The target is a bacterial transporter, possibly a single domain of it.

Target sequence: MTDADNNNAKSELKSNSQPNNPLHGVKLDDIVTYLEDKYGWEELGSRINIRCFTHDPSVKSSLKFLRRTPWAREKVERLYLKSIR

Starting nanobody, numbered sequentially along the chain: QVQLVESGGGLVQAGGSLRLSCAASGFTISNINNAWFRRAPGKEREFVAAIMGSDGTLFYTDSVKGRFTISRDHAKNTVSLQMNSLRPEDTAVYYCATIINRNGKAYWGQGTRVTVSA

Structure prediction before any mutation:
């Protein structure tokens, strides 16, 4: 993390903190979409070995599985938190 | 001005406890993701604990589960990390972070040092 990056984040945070801000709560679909865009399904399945990432993966099927499977959702959300910059 | 200010770090013996606090100013922590990360000497920053979204879903890295508790006080606009049963491996600079967009961009505090002696 650099000072320039943090200053950028500060400005964006100030503008985004209002009640009707679209960043109120990062949802599970946002997380799965971000991780898929960042890693792709193959790499994501390698990092978190669950069937929804390794067998005919899609955002829709992943959300269905993760909403029902707390241990898997926790792994996915922890990977997201590790990617926070 | 937007600020995150950590406090509560210090020197403590193994088995002891510390409570870290993160005071936010210039923005409201309600309904956004708040987290604690740490950086041990010679290591990369790692996730410790988070409160995700307005429903307050809690996450902890495996090594701190059952020992650390993250919480937030909306009236005081603070995020806290209660650290119990501390171990030398918990020695690190602890950072408060607020996740500000869907792509994982965060605003970071300066950090507070925690040293756990054997």
């Amino acid at each position: 993390m650099t000072d320039a990056d943090n200053n950028n984040a500060k400005s964006e945070l100030k503008s985004n903190s209002q009640p009707n801000n679209p960043l109120h709560g990062v949802k599970l679909d946002d997380i799965v979409t971000y991780l898929e865009d960042k890693y792709g399904w193959e790499e994501l399945g390698s990092r978190i070995n669950i069937r929804c990432f390794t067998h005919d993966p899609s955002v829709k099927s992943s959300l269905k599985f993760l909403r029902r499977t707390p241990w898997a959702r926790e792994k996915v959300e922890r990977l997201y938190l590790k990617s926070i910059r | 001005q937007v600020q995150l200010v950590e406090s509560g770090g210090g020197l403590v013996q193994a088995g002891g406890s510390l409570r870290l606090s993160c005071a936010a100013s210039g923005f409201t922590i309600s309904n956004i993701n708040n987290a604690w990360f740490r950086r041990a000497p010679g290591k990369e920053r790692e996730f410790v604990a988070a409160i995700m979204g307005s429903d307050g879903t809690l996450f902890y890295t495996d090594s701190v589960k059952g020992r650390f508790t993250i919480s937030r006080d909306h009236a005081k606009n603070t995020v806290s990390l209660q650290m119990n049963s501390l171990r030398p491996e918990d020695t690190a600079v602890y950072y408060c972070a607020t996740i500000i967009n869907r792509n994982g961009k965060a605003y970071w505090g300066q950090g507070t040092r925690v040293t756990v002696s054997a």

All structures, and all verdicts on whether a replacement helps, harms or preserves binding, are computed rather than measured.

## Variant 1: A50W/Y107A

Problem: What does A50W/Y107A, spanning CDR2 and CDR3, do to the starting design?

Solution: The modelled interaction gets weaker, so the start remains the running best. Binder A50 sits against target L81, while Y107 lies across target N6, A9, K10 and L13. The variant has no reliable pose, so crowding by tryptophan and loss of the tyrosine ring are only possible causes.

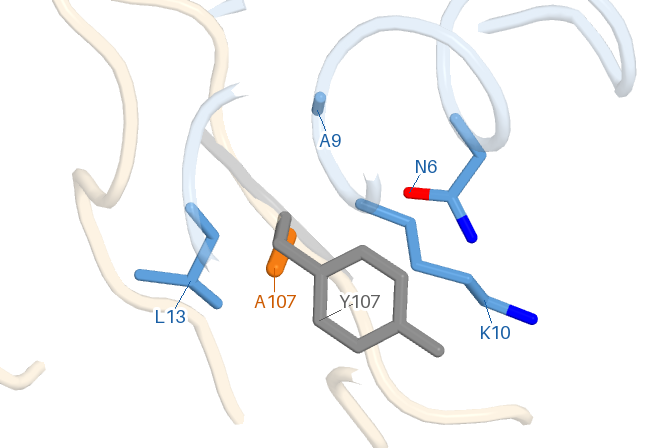
Y107A is laid onto the earlier pose, with the old side chain gray, the new one orange and target N6, A9, K10 and L13 blue. Dashes in these pictures mark polar contacts in a single prediction; the text goes by what most predictions agree on, which may be fewer bonds.

## Variant 2: T57R/K105R

Problem: How does the binder fare with arginines in CDR2 and CDR3, T57R/K105R?

Solution: The predicted interaction strengthens, making this the running best. Binder T57 has no consistent partner, whereas R57 forms a salt bridge with target E77, despite the nearby positive charge of target R73. Position 105 trades packing against target A9 for glancing contact with D5 and R85. Binder K65 loses its salt bridge to target E74. The new bridge plausibly drives the gain, though the replacements are not separated here.

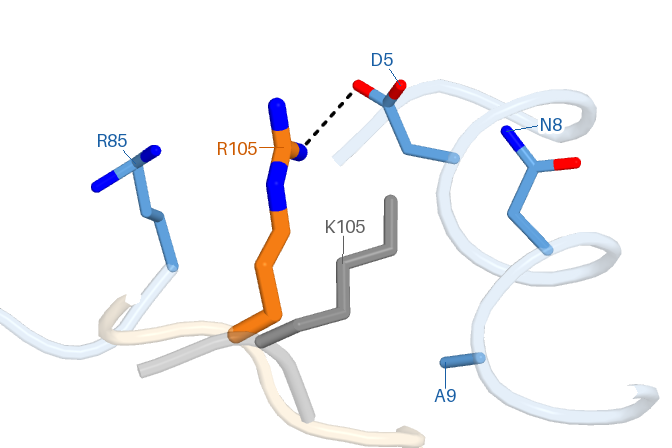
K105R is shown with target D5, N8, A9 and R85.

## Variant 3: A50M/F59W

Problem: What follows from enlarging two CDR2 side chains with A50M/F59W?

Solution: The modelled interaction becomes far weaker, and both replacements are dropped. In the running best, binder A50 and F59 share target L81, and F59 also covers E74 and E77 on the same target helix. This patch may have no room for extra bulk, but the variant cannot be placed confidently enough to tell.

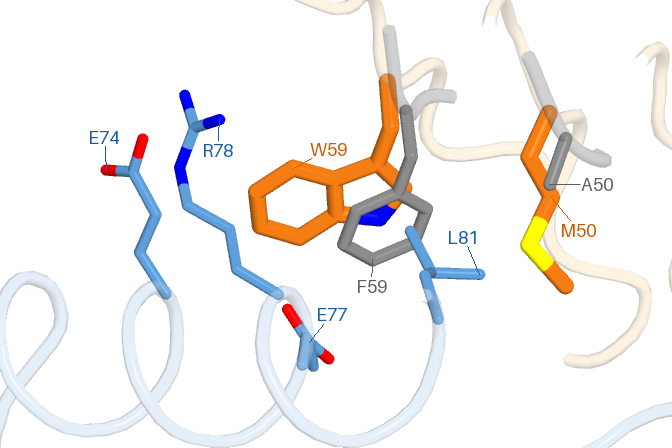
A50M/F59W is shown beside target E74, E77, R78 and L81.

## Variant 4: N33A

Problem: What is the effect of trimming a CDR1 side chain with N33A?

Solution: A stronger modelled interaction makes this the running best. Binder N33 only grazes target G25 and V26, and alanine holds no lasting contact. Elsewhere, binder N103 settles against target Y34 and binder R105 against target R85. An amide is costly to bury without a hydrogen bond partner, so a nonpolar residue may better suit this spot beside a valine.

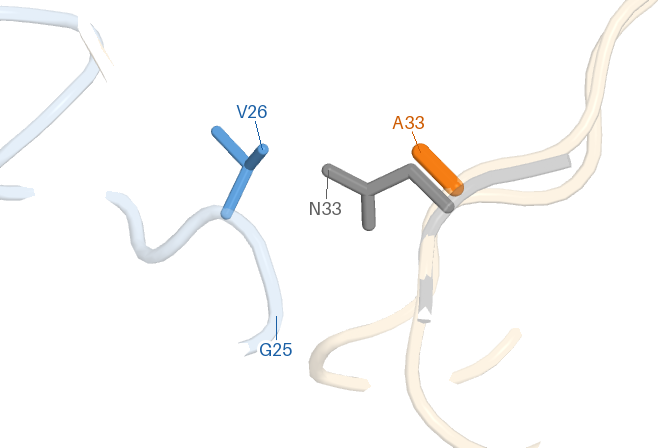
N33A is shown next to target G25 and V26.

## Variant 5: R57Q/R105S

Problem: What happens when R57Q/R105S makes both introduced arginines neutral?

Solution: The computed interaction weakens, so the arginines stay. Binder Q57 merely brushes target R73 and E77, with no salt bridge. S105 gives up a hydrogen bond to the target D5 backbone and packing against R85, leaving faint contact with E12. Binder G104 also loses its backbone hydrogen bond to target R85. Either replacement could contribute.

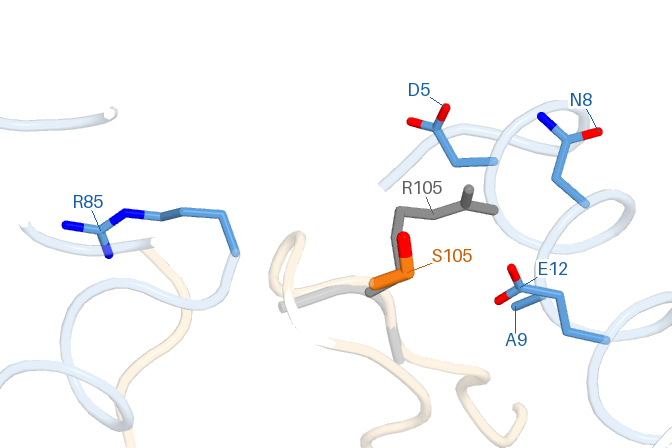
R105S is shown with target D5, E12 and R85.

## Variant 6: R57S/N101Y

Problem: How does R57S/N101Y, shortening a CDR2 side chain and adding a CDR3 ring, compare?

Solution: The modelled interaction is weaker, and the running best stands. Binder S57 no longer reaches target E77. Y101 exchanges a hydrogen bond with target E12 for packing against L23, V26 and D30 and a backbone hydrogen bond to Y80. Meanwhile, binder R102 loses its salt bridge to target D30. The new contacts apparently fail to repay the lost charge pairs.

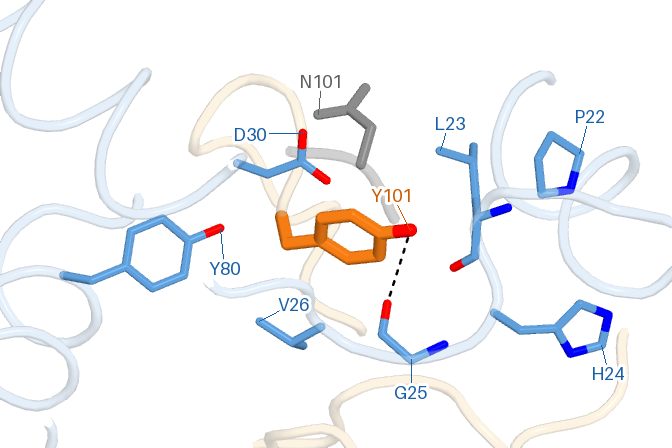
N101Y is shown among target L23, V26, D30 and Y80.

## Variant 7: I100V/N103T

Problem: Do the modest CDR3 replacements I100V/N103T matter?

Solution: They weaken the predicted interaction and are set aside. Binder V100 keeps isoleucine's packing against target A9, E12 and L13 and adds a backbone hydrogen bond to N16. T103, however, retains little of asparagine's contact with target Y34 and loses the backbone hydrogen bond to R85. Binder R105 also releases target D5 and R85, suggesting a more loosely seated loop.

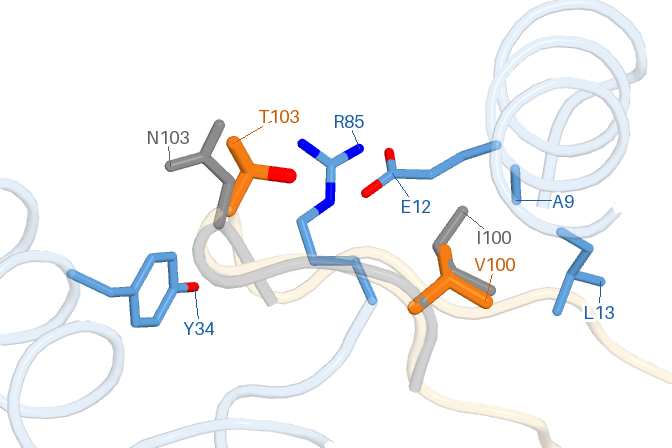
I100V/N103T is shown with target A9, E12, L13, Y34 and R85.

## Variant 8: F27T/R105Y

Problem: What comes of removing a ring from CDR1 and adding one to CDR3 with F27T/R105Y?

Solution: The modelled interaction gets weaker, leaving the running best unchanged. Binder T27 loses phenylalanine's contact with target L13. Y105 lacks arginine's hydrogen bond to target D5 and only skims R85. The binder also shifts, and its framework V2 leaves target K10 and L13, so the cost is hard to assign to one position.

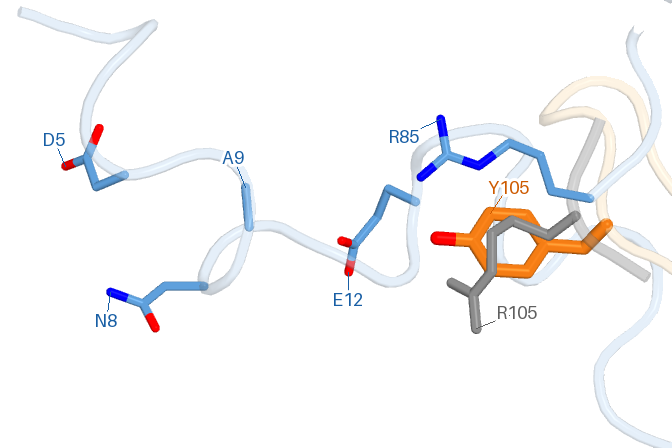
R105Y is shown near target D5, A9 and R85.

## Variant 9: A33I/R105G

Problem: How does A33I/R105G fare, adding bulk in CDR1 while removing a CDR3 side chain?

Solution: The computed interaction grows stronger, and this becomes the running best. Unlike alanine, binder I33 rests against target V26, again consistent with a preference for nonpolar residues here. G105 gives up target D5 and R85, and binder V2 leaves target K10 and K14. Binder F27 gains target L23, and binder M52 gains target E77. Hydrophobic packing, glycine's flexibility or both may explain the gain.

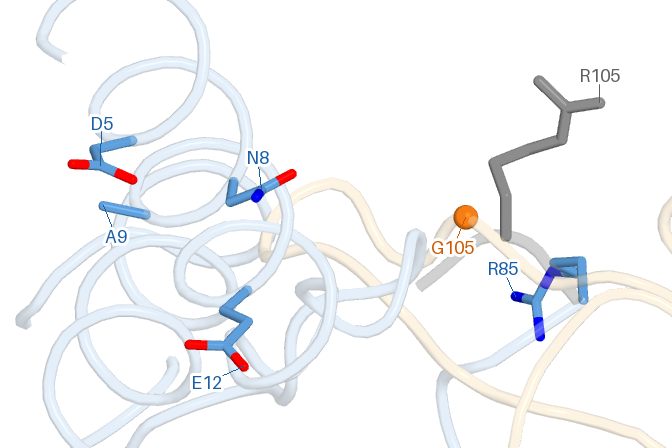
R105G is shown with target D5, A9 and R85.

## Variant 10: F59Q/G104M

Problem: What does F59Q/G104M do by making CDR2 more polar and CDR3 more hydrophobic?

Solution: It gives a weaker modelled interaction and is not kept. Binder F59 spans target E74, E77, R78 and L81, whereas Q59 touches only E77 and L81, hydrogen bonding to the former. M104 packs against target D30, Y34 and Y80, where glycine offers little, and binder D62 and K65 gain salt bridges to target R78 and E74, respectively. Losing the ring's broad cover of the helix probably outweighs these additions.

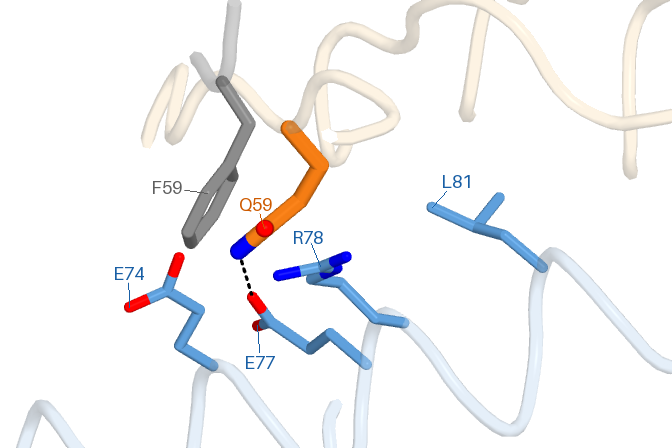
F59Q is shown against target E74, E77, R78 and L81.

## Variant 11: T28N/I32N

Problem: Where do the CDR1 asparagines of T28N/I32N leave the design?

Solution: The predicted interaction is about the same, so the running best is retained. Binder N28 loses threonine's hydrogen bonds to target N21. N32 makes only light contact with target L23 and G25, where isoleucine packs against L23. These CDR1 contacts seem to contribute little.

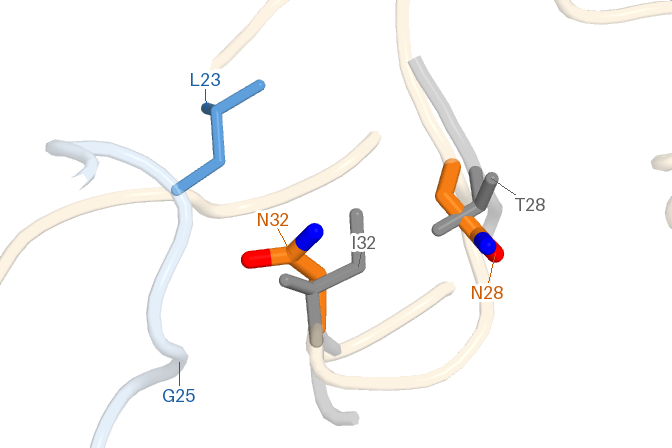
T28N/I32N is shown with target L23 and G25, the old binder laid onto the new pose.

## Variant 12: G104K

Problem: What does a positive charge in CDR3, G104K, change?

Solution: The modelled interaction holds roughly steady, and lysine is not adopted. Binder G104 only grazes target Y34, Y80 and I84, while K104 lies against Y34 and forms a salt bridge with target D37. Binder R102 loses its packing against target D30, which may offset this. An added salt bridge does not guarantee a predicted gain.

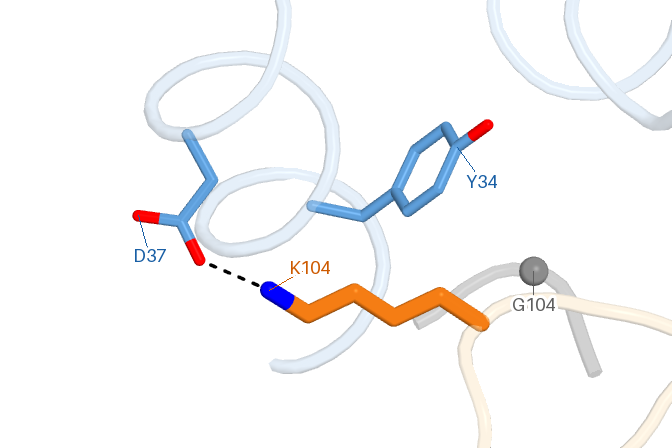
G104K is shown with target Y34 and D37, the old binder laid onto the new pose.

## Variant 13: F27I/R57E

Problem: What results from F27I/R57E, which removes a CDR1 ring and reverses a CDR2 charge?

Solution: The computed interaction is far weaker, and neither replacement carries forward. In the running best, binder F27 lies against target P22 and L23, and R57 pairs with target E77. Glutamate would be expected to repel that partner, but with two replacements and no trustworthy pose, this remains an inference.

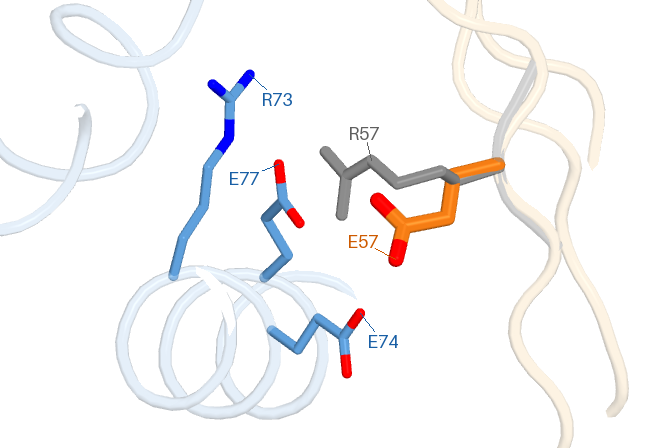
R57E is laid onto the earlier pose beside target R73, E74 and E77.

## Variant 14: I99L/G104Q

Problem: How does the design respond to I99L/G104Q in CDR3?

Solution: The modelled interaction strengthens, giving a new running best. Binder L99 keeps isoleucine's partners, target Y80 and I84, while Q104 turns a marginal contact with target Y34 into packing. Binder V2 gains target L23, and binder R102 stops packing against target D30. Lysine at 104 makes similar changes without a gain, so leucine's shape or glutamine's neutrality may matter, but the contacts do not settle which.

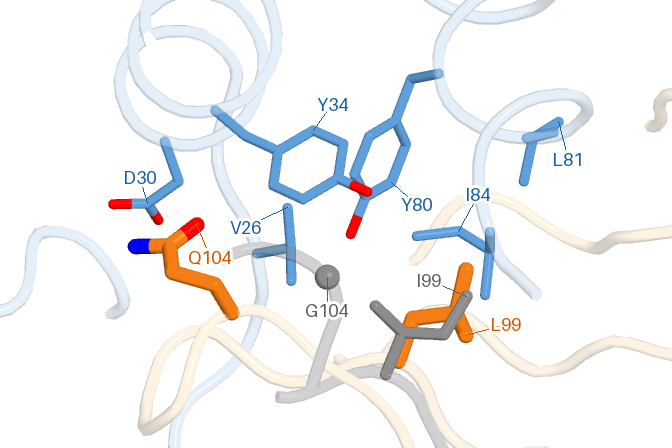
I99L/G104Q is shown with target Y34, Y80 and I84.

## Variant 15: D55G

Problem: What happens when D55G removes an acidic side chain from CDR2?

Solution: The predicted interaction weakens sharply, so aspartate stays. Binder D55 hardly touches target R73, and glycine has no stable partner, so direct contacts do not explain a loss this large. The pose moves, separating binder V2 from target L23 and breaking the hydrogen bond from binder R45 to the target R85 backbone. Aspartate may help hold CDR2 in shape.

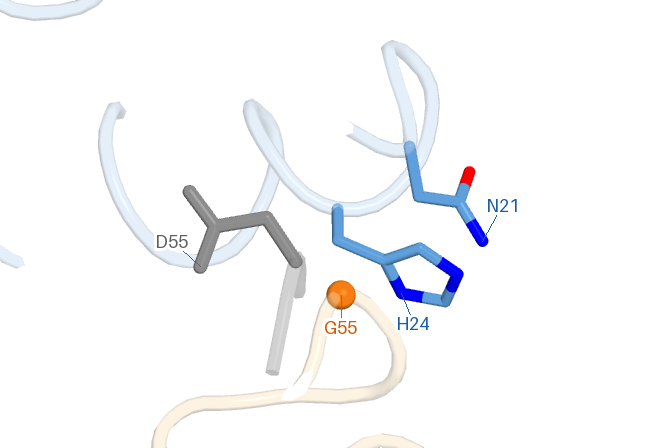
D55G is shown with target N21 and H24, the old binder laid onto the new pose.

## Variant 16: R57S

Problem: What does R57S in CDR2 do on its own?

Solution: The modelled interaction gets weaker, and arginine is kept. Serine loses the salt bridge to target E77, with no other contacts lost elsewhere. This isolates position 57 and suggests that attraction to target E77 outweighs any repulsion from neighboring R73.

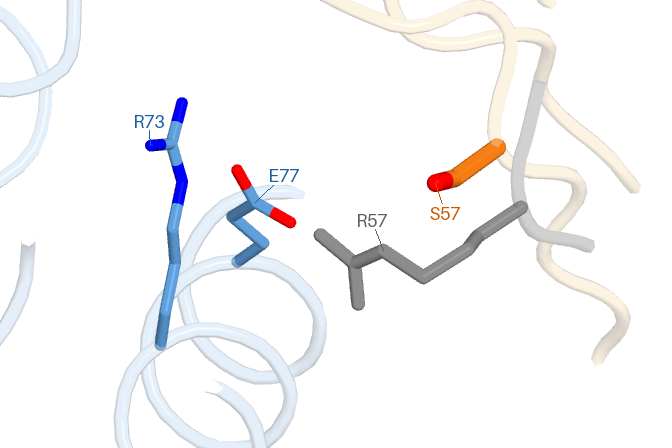
R57S is shown beside target R73 and E77.

## Variant 17: R57S/Q104G

Problem: How does R57S/Q104G fare, combining that serine with a return to glycine in CDR3?

Solution: A far weaker computed interaction leaves the running best in place. The replacements remove the side chains that meet target E77 and Y34, and no dependable pose emerges. The drop exceeds that of R57S alone, suggesting that binder Q104 contributes, at least when R57 is absent.

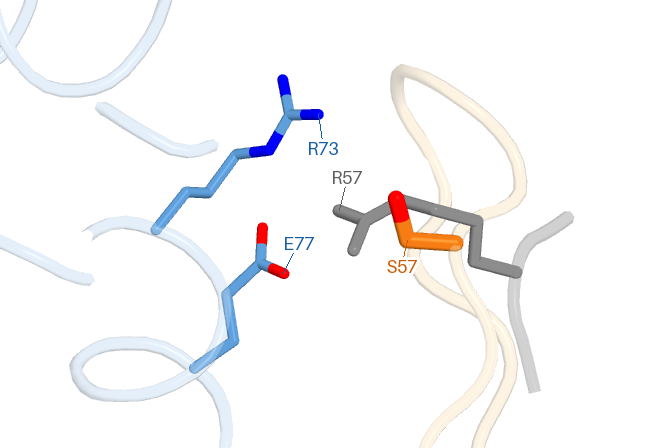
R57S from this pair is shown with target R73 and E77.

## What the predictions favor

The overall best is variant 14, which carries N33I/T57R/I99L/G104Q/K105G relative to the start. Its modelled interaction is far stronger than the starting design's, and its interface is predicted with moderate confidence.

Final sequence: QVQLVESGGGLVQAGGSLRLSCAASGFTISNIINAWFRRAPGKEREFVAAIMGSDGRLFYTDSVKGRFTISRDHAKNTVSLQMNSLRPEDTAVYYCATLINRNQGAYWGQGTRVTVSA

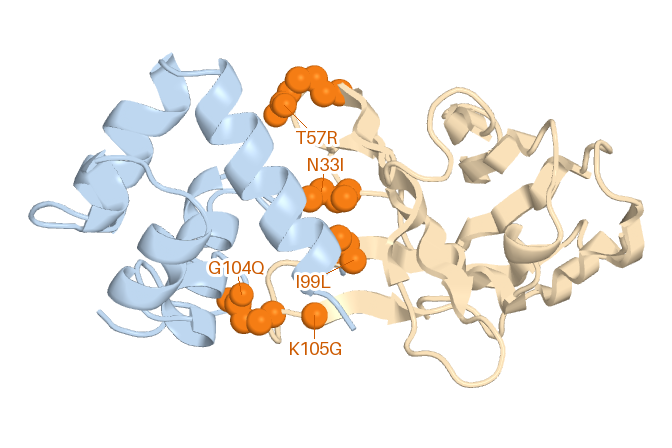
The final complex is shown with the target pale blue, the binder pale orange and the side chains that differ from the start as orange spheres.

The predictions favor a binder that covers the target helix from E74 to K82. That means a positive side chain at binder 57 to meet target E77, phenylalanine at 59 along the helix, and binder F47 and a small A50 against target L81. Binder L99, F37 and W108 continue this hydrophobic surface around target I84.

Beside this core, they favor a nonpolar residue at binder 33, near target V26, and glutamine at 104 against target Y34, in combination with L99. Binder F27, I100 and Y107 gather around target L23, while position 105 can do without a side chain. Binder D55 is worth preserving despite its slight direct contact.

The predictions argue against neutral or acidic residues at binder 57 and glycine at 55. Less certainly, because these replacements come in pairs, they also disfavor bulk at 50, replacing F59, and removing the rings at 27 or 107.